The binder covers a patch of helices and loops on an amidohydrolase-related domain-containing protein from Phytohabitans flavus, a surface that mixes acidic, basic and nonpolar side chains. All structures and binding effects here are model predictions, and experiments might show something different.

The target sequence is: MFDLDCEYPNMAAAGALAARHPDLRIVLQHIGFPRRRDADYFAAWRTALTELGKHPNVFCKISGLAMTDPLFSRESLRPWAEHCLESFGPRRCVIGSNWPVDRLYSSYDSIMDCYRDYVSTLSEDEQRAVLSGNALDLYRIAP

Our starting nanobody is: QVQLQESGGGLVQAGGSLRLSCAASGNFDSYSSMGWYRQAPGKEREFVAAIFAGGYTHYADSVKGRFTISRDNAKNTVYLQMNSLKPEDTAVYYCASRFGYYWGQGTQVTVSS

Structure prediction before any mutation:
């Protein structure tokens, strides 16, 4: 397993790496660590993320959503989390807690309520996968 | 404003096939998931199938192997190919987008025994 710290301009190169190593599980950290939240940045980020998410050995860690959004709300974070689900699907997204850093911007319980909301229309099995099961499987943690 | 318009419902004999279509119009985001739910009389609406922008598809257990979801991004249209239909598949089928944020009006599917 390989933790990938990669911003959107490098996601095409990350995709090429994933294709060369199909047996390697690659985990994109912090949704690709978006540096800005404006509409132009979001559009470029989601295009790159969609192409990266086509590689079956790449996983997306949904974490740190509030780090660069000091006015964040449930609705300002939603498009970012939803696009991770769109790009990777519910079997390749992992909810991660960047709790010490997330606590600087929000309470842990509050951010987890947002994550539960964003996945709430998925099937129960898919919700369990995104919220916990994918992490257990990916890190080989017994239930 | 996003509008979802279903078509292709009707009456079919058990074992038969139908193909549902749902066209999205208005301010539709082509990076949004599209999918299908259904509601039989006296029952709660239940998930049937979805297809995500990245190509991920998933199905309810009751339809796996019989139903296939696909989409045509140029037309903003999602399809549900329903094969080996059973009387238990009788329901109003609803198109949904963006994880159920948008809904269509529904199309009736009736499977006779």
């Amino acid at each position: 397993m390989f933790d990938l710290d990669c911003e959107y301009p490098n996601m095409a190169a990350a995709g090429a790496l994933a294709a060369r190593h199909p047996d390697l599980r690659i985990v994109l950290q912090h949704i690709g660590f978006p540096r800005r939240r404006d509409a132009d940045y979001f559009a470029a980020w989601r295009t790159a993320l969609t192409e990266l998410g086509k590689h079956p050995n790449v996983f997306c860690k949904i974490s740190g959503l509030a780090m660069t959004d000091p006015l964040f709300s449930r609705e300002s974070l939603r498009p970012w989390a939803e696009h991770c689900l769109e790009s990777f699907g519910p079997r390749r997204c992992v909810i991660g807690s960047n709790w010490p850093v997330d606590r600087l911007y929000s309470s842990y319980d509050s951010i987890m309520d947002c994550y539960r909301d964003y996945v709430s229309t998925l099937s129960e099995d898919e919700q369990r996968a995104v919220l916990s099961g994918n992490a257990l499987d990916l890190y080989r943690i017994a239930p | 404003q996003v509008q979802l318009q279903e078509s292709g419902g009707g009456l079919v004999q058990a074992g038969g096939s139908l193909r549902l279509s749902c066209a999205a119009s208005g301010n539709f985001d082509s990076y949004s998931s599209m999918g299908w739910y259904r509601q039989a009389p006296g029952k709660e609406r239940e998930f049937v199938a979805a297809i995500f922008a990245g190509g991920y598809t998933h199905y309810a257990d009751s339809v796996k192997g019989r139903f296939t979801i696909s989409r045509d991004n140029a037309k903003n249209t999602v399809y549900l190919q329903m094969n080996s239909l059973k009387p238990e598949d009788t329901a109003v089928y609803y198109c949904a987008s963006r994880f159920g944020y948008y809904w269509g009006q529904g199309t009736q599917v009736t499977v006779s025994s």

We number each chain sequentially, without an antibody numbering scheme. Every mutation is in the binder, whose recognition loops are CDR1, CDR2 and CDR3. Each design is compared with the parent sequence, meaning the best so far.

## Design 1: Positions 31, 52 and 99

Problem: Are Y31W, F52V and F99L tolerated without loss of affinity?

Solution: No, predicted affinity falls. CDR1 gains a larger ring, while CDR2 and CDR3 each lose one. Neither this design nor the starting nanobody can be placed reliably on the target, so contacts offer no explanation.

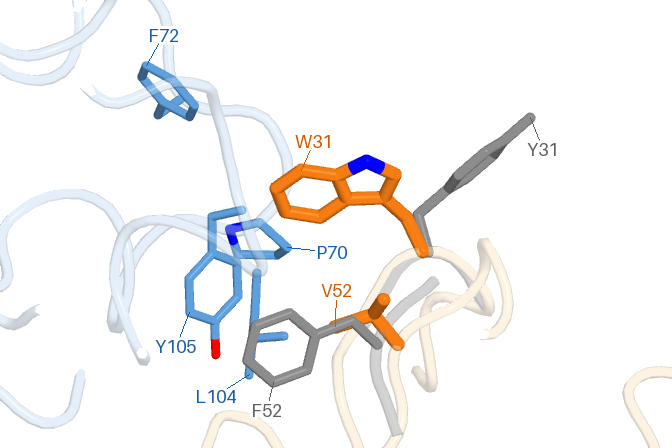
Y31W and F52V with target P70, F72, L104 and Y105, the parent overlaid on the new pose (old side chains gray, new orange, target blue). Throughout, dashed lines are the polar contacts of just the one model drawn; a bond that most other predictions lack is treated as absent in the text.

## Design 2: Position 53

Problem: Could A53L boost binding to the target?

Solution: No, it is predicted to reduce binding. Leucine adds nonpolar bulk to CDR2, but the pose stays uncertain, so we cannot say what that bulk meets.

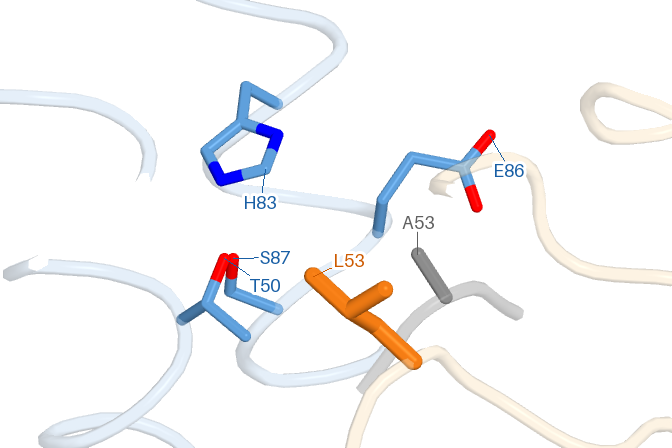
A53L with target T50, H83, E86 and S87.

## Design 3: Position 98

Problem: Should we consider R98N a downgrade from the parent sequence?

Solution: Yes, a predicted downgrade. CDR3 trades a long, positive side chain for a short, neutral amide, with no dependable contacts to interpret.

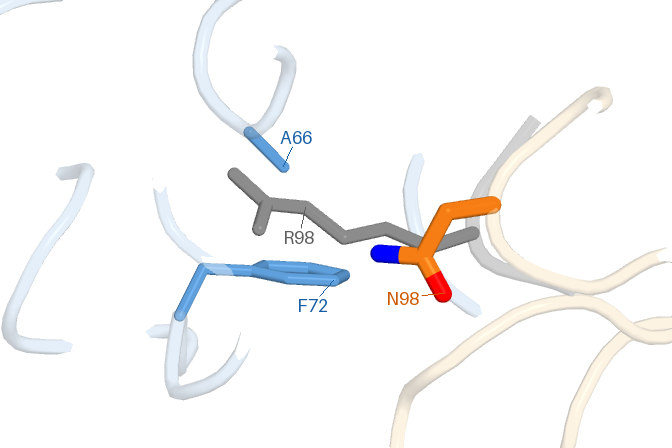
R98N with target A66 and F72, the parent overlaid on the new pose.

## Design 4: Positions 56 and 99

Problem: Can the binder take Y56V and F99R without losing affinity?

Solution: No, computed affinity drops. CDR2 and CDR3 each give up an aromatic ring, and CDR3 gains a charge. Where the binder sits remains unresolved.

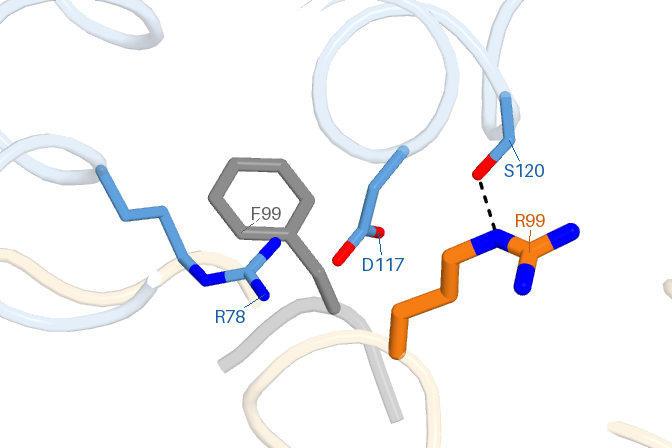
F99R with target R78, D117 and S120, the parent overlaid on the new pose.

## Design 5: Positions 33, 53 and 56

Problem: Could S33R, A53Y and Y56V strengthen binding?

Solution: No, weaker binding is expected. Position 33 in CDR1 and position 53 in CDR2 grow while 56 shrinks, but without a trustworthy pose the cause is open.

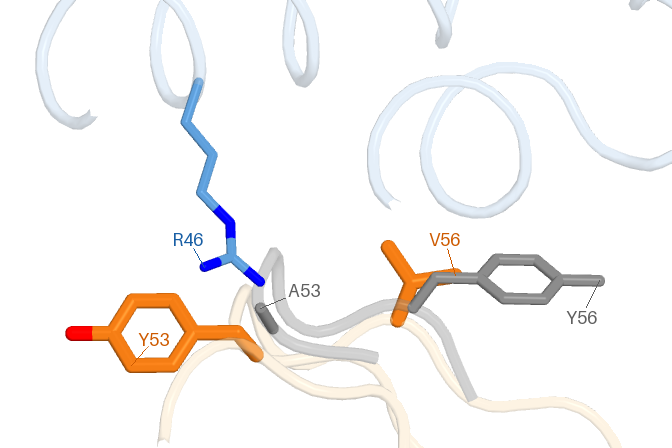
Y56V and A53Y with target R46, the parent overlaid on the new pose.

## Design 6: Positions 29, 53 and 58

Problem: Is the combination of D29F, A53R and H58D a step down?

Solution: Yes, a step down in the model. CDR1 loses a negative charge and CDR2 gains one charge of each sign. We cannot assign them partners on the target.

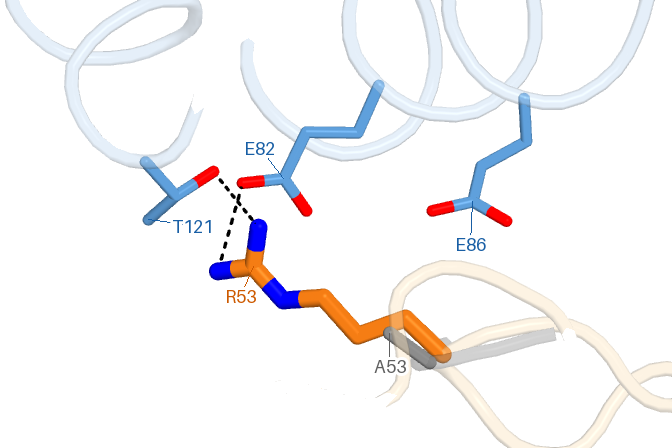
A53R with target E82, E86 and T121, the parent overlaid on the new pose.

## Design 7: Position 52

Problem: Is F52H tolerated with affinity intact?

Solution: No, modelled affinity declines. A smaller, more polar ring in CDR2 leaves the placement in doubt. The starting nanobody is still our parent sequence.

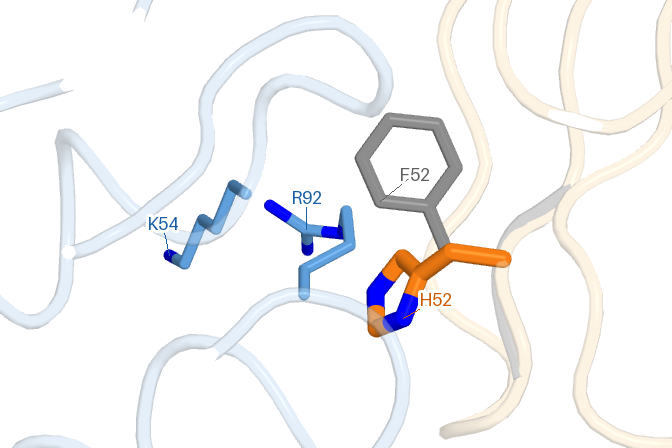
F52H with target K54 and R92, the parent overlaid on the new pose.

## Design 8: Position 58

Problem: Could H58N tighten the binder's hold?

Solution: Yes, tighter binding is predicted. We now have a credible pose, in which N58 of CDR2 hydrogen bonds to target E126. An amide is a good donor for a carboxylate, which may explain the gain, although the histidine's contacts are unknown. H58N joins the parent sequence.

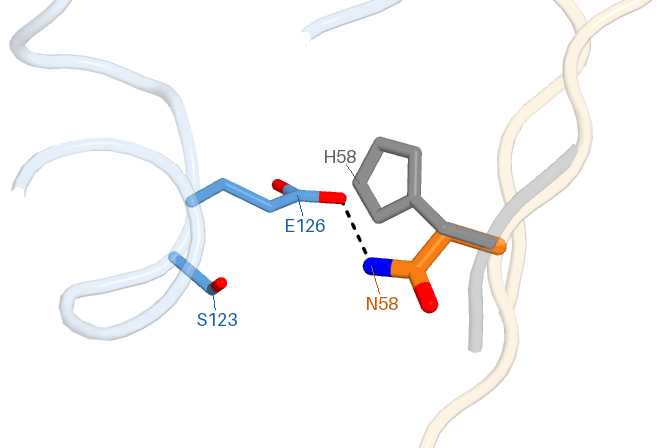
H58N with target S123 and E126.

## Design 9: Position 56

Problem: Should Y56S count as a downgrade?

Solution: Yes, a computed downgrade. In the parent sequence, Y56 of CDR2 lies against target G89, P90 and R91 and hydrogen bonds to E126. Serine keeps a hydroxyl but probably lacks the reach and surface for either job, and the pose becomes uncertain.

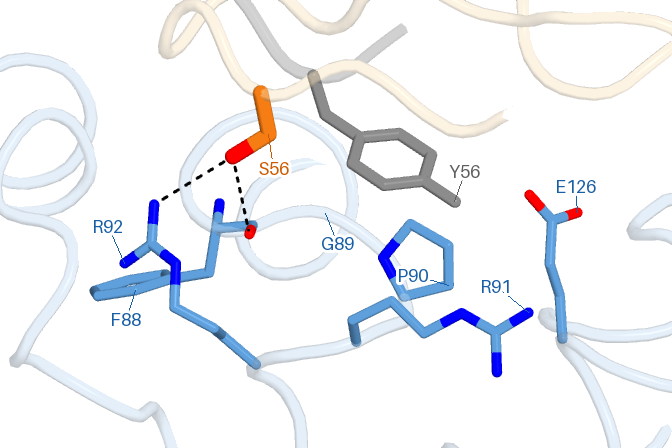
Y56S with target G89, P90, R91 and E126.

## Design 10: Position 33

Problem: Does affinity survive S33T undiminished?

Solution: No, predicted affinity decreases. S33 in CDR1 hydrogen bonds to target E86 through both backbone and side chain, whereas the threonine design has no reliable placement. The hydroxyl remains, so we may suspect that the extra methyl group crowds or turns it.

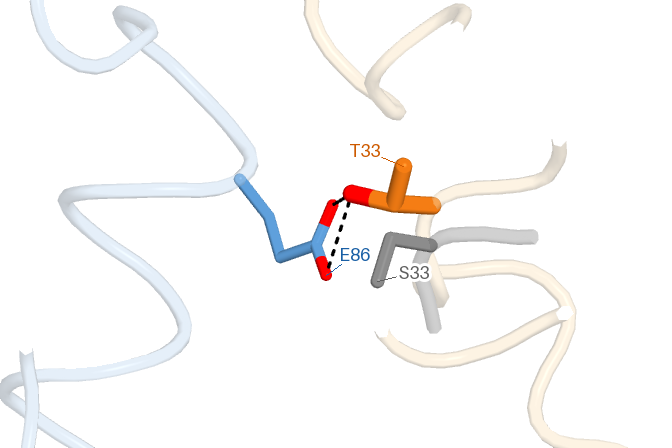
S33T with target E86.

## Design 11: Positions 52, 53 and 56

Problem: Might F52W, A53V and Y56I together boost binding?

Solution: No, binding is expected to be far weaker. In the parent's CDR2, F52 rests on target L85, E86, G89, P90 and L122. Binder A53 touches and hydrogen bonds to target E86, while binder Y56 covers the loop around target P90. Reshaping all three leaves no dependable pose, and we cannot single out a culprit.

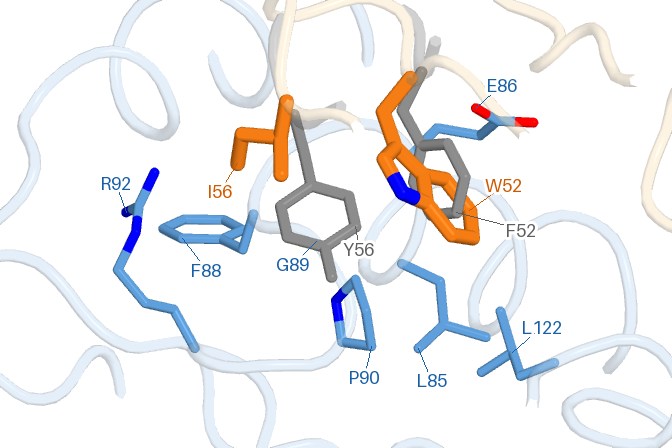
F52W and Y56I with target L85, E86, G89, P90 and L122.

## Design 12: Positions 52 and 56

Problem: Do F52Y and Y56D amount to a downgrade?

Solution: No, a predicted upgrade, and both are carried forward. Binder Y52 keeps its ring against target E86, G89 and P90, gives up L85 and L122, and gains a hydrogen bond to E126. Position 56 loses its packing and its own bond to E126, but its new carboxylate forms a salt bridge with target R92.

The mutations may be complementary, with Y52 taking over E126 as D56 pairs with a positive charge, though neither is tested alone. Elsewhere, framework F47 meets target S123. The CDR2 backbone also rearranges its bonds: A53 stops packing against target E86 and bonds to its backbone, while G54 switches from the backbone of E86 to that of S87.

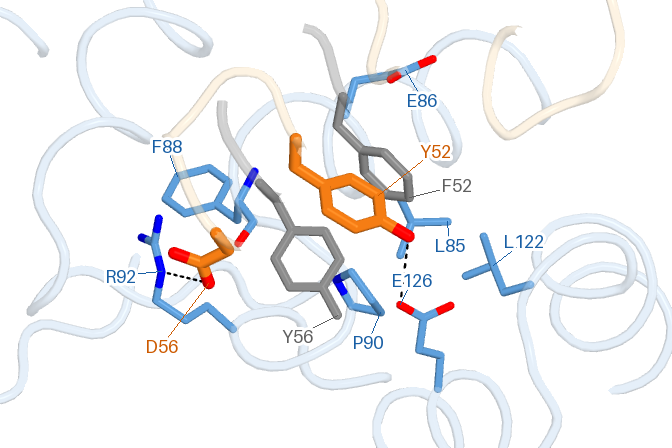
F52Y and Y56D with target E86, P90, R92 and E126.

## Design 13: Position 31

Problem: Is Y31N tolerated at no cost in affinity?

Solution: No, computed affinity falls. Y31 in CDR1 leans on target R46, T50 and H83 and hydrogen bonds to T47. Asparagine retains only the T50 contact, suggesting that it is too small to span this helical surface.

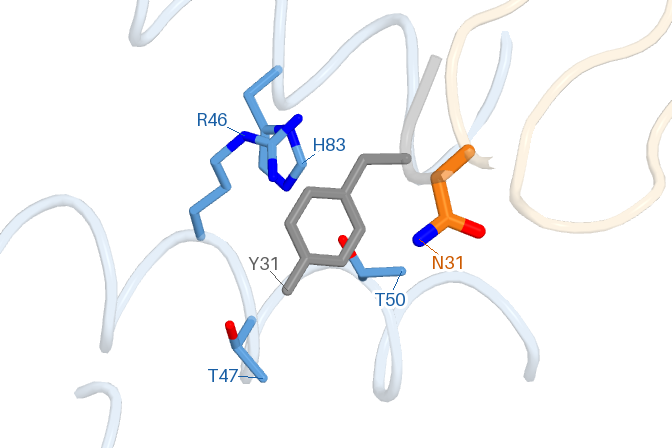
Y31N with target R46, T47, T50 and H83.

## Design 14: Positions 52 and 101

Problem: Could Y52V and Y101K improve binding?

Solution: No, modelled binding is much weaker, and the pose is no longer clear. Valine lacks the ring that covers target E86, G89 and P90 and the hydroxyl that reaches E126. In CDR3, lysine replaces a tyrosine that touches and hydrogen bonds to target E82. Either mutation, or both, could be responsible.

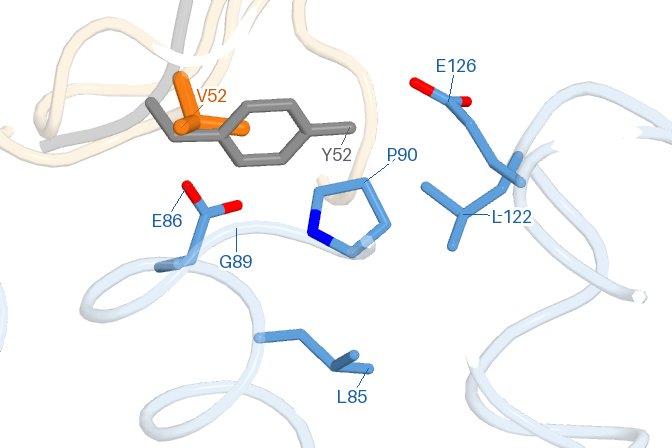
Y52V with target E86, G89, P90 and E126.

## Design 15: Positions 32, 53 and 101

Problem: Should we regard S32R, A53L and Y101D as a step backward?

Solution: No, a large predicted step forward, and all three enter the parent sequence. L53 in CDR2 keeps the backbone bond to target E86 and adds packing against T50, E86 and S87. R32 in CDR1 only grazes target E86, as serine does. D101 in CDR3 gives up target E82 and finds no lasting partner, and binder R98 loses a hydrogen bond to the backbone of target T121.

Leucine's added surface is a plausible contributor, but the three mutations arrive together. Recall also that A53L alone fares worse in design 2, so any benefit appears to depend on the surrounding sequence.

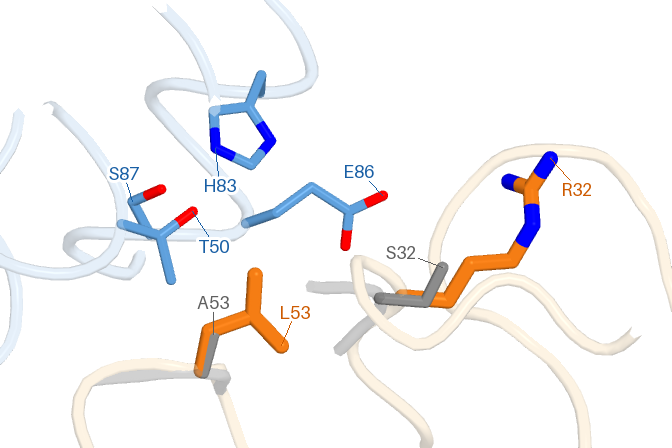
A53L and S32R with target T50, H83, E86 and S87.

## Design 16: Position 54

Problem: Can G54A be accommodated without loss of affinity?

Solution: No, a loss is predicted. G54 in CDR2 bonds backbone to backbone with target S87. Alanine loses that bond and merely brushes target G53, K54, S87 and R92. Glycine allows backbone angles that other residues resist, and the bond may depend on them.

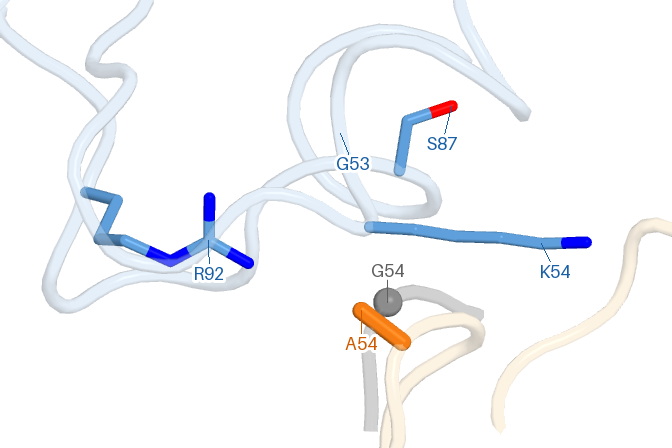
Binder G54A with target G53, K54, S87 and R92.

## Design 17: Positions 32, 54 and 99

Problem: Could R32H, G54H and F99Y enhance binding?

Solution: No, computed binding weakens sharply, leaving no convincing pose. Binder R32 has little contact to lose, but G54 bonds to target S87, and F99 in CDR3 nestles against target E82, L85, E86 and L122. Histidine at 54 may strain the loop, or the hydroxyl at 99 may fit poorly. We cannot separate these effects.

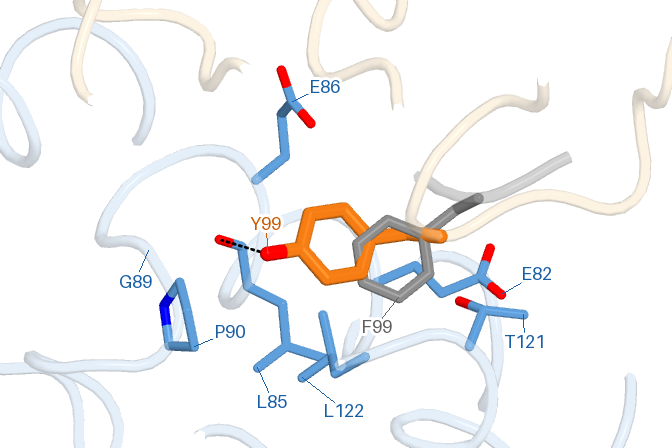
F99Y with target E82, L85, E86 and L122.

## Design 18: Positions 31 and 56

Problem: Is the design with Y31A and D56Y a downgrade?

Solution: Yes, a large predicted downgrade. Alanine in CDR1 abandons the tyrosine's contacts with target R46, T47, T50 and H83. In CDR2, Y56 exchanges the salt bridge to target R92 for packing against P90 and R91 and a hydrogen bond to R91. Binder N58 gains a bond to target S123, but L53 loses its packing on target S87 and G54 its backbone bond there. The losses apparently outweigh the gains, though each mutation's share is unknown.

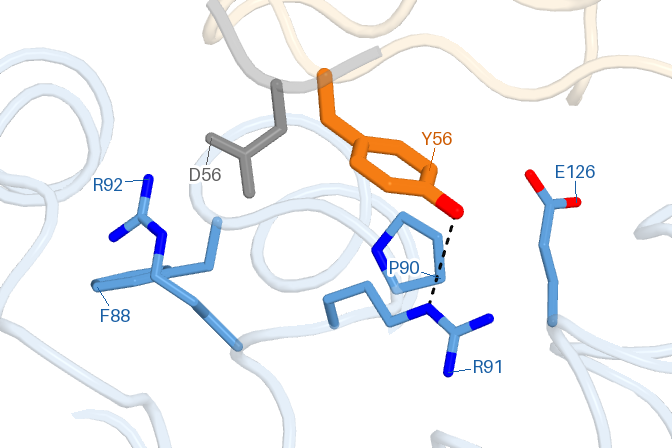
D56Y with target P90, R91, R92 and E126.

## What this target wants

Design 15 is the best overall, with far better predicted binding than the start. It carries S32R, F52Y, A53L, Y56D, H58N and Y101D.

Its sequence is: QVQLQESGGGLVQAGGSLRLSCAASGNFDSYRSMGWYRQAPGKEREFVAAIYLGGDTNYADSVKGRFTISRDNAKNTVYLQMNSLKPEDTAVYYCASRFGDYWGQGTQVTVSS

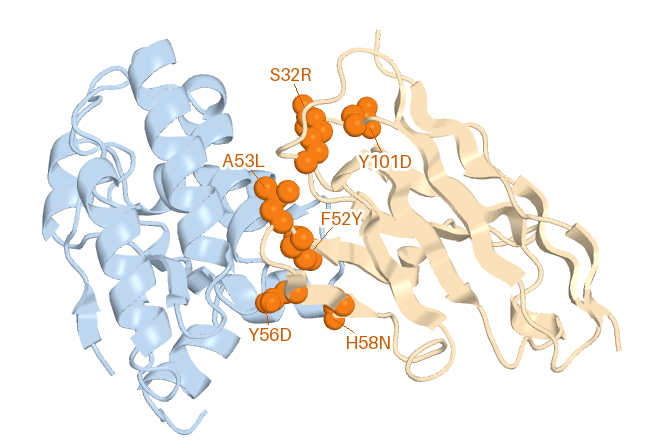
The whole final complex, with the target pale blue, the binder pale orange and side chains that differ from the start as orange spheres.

The predictions favor an interface centred on CDR2. It offers a hydroxyl-bearing ring at 52 for target G89, P90 and E126, a nonpolar leucine at 53 for T50, E86 and S87, and a glycine at 54 for backbone pairing with S87. An acid at 56 meets target R92, and an amide at 58 bonds to R91 and E126. Single mutations support G54 and N58, whereas Y52, L53 and D56 bring gains only in combinations.

In CDR1, the predictions favor a broad aromatic side chain at 31 and a small hydroxyl at 33, with D29 forming a salt bridge to target R46. In CDR3, F99 covers the patch around target L85 and L122, and R98 pairs with target E126, although those roles rest mainly on the modelled structure. Framework D61 sits near the like-charged target D125, a possible liability that remains untested.

The predictions argue against shrinking Y31, branching S33, adding a side chain at G54, or cutting position 56 down to a neutral serine. Every design that removes the ring at 52 also fares worse, though always alongside other mutations. Where the binder's backbone bonds to target E86 and S87, at positions 33 and 54, even one added methyl group is enough to lower predicted binding.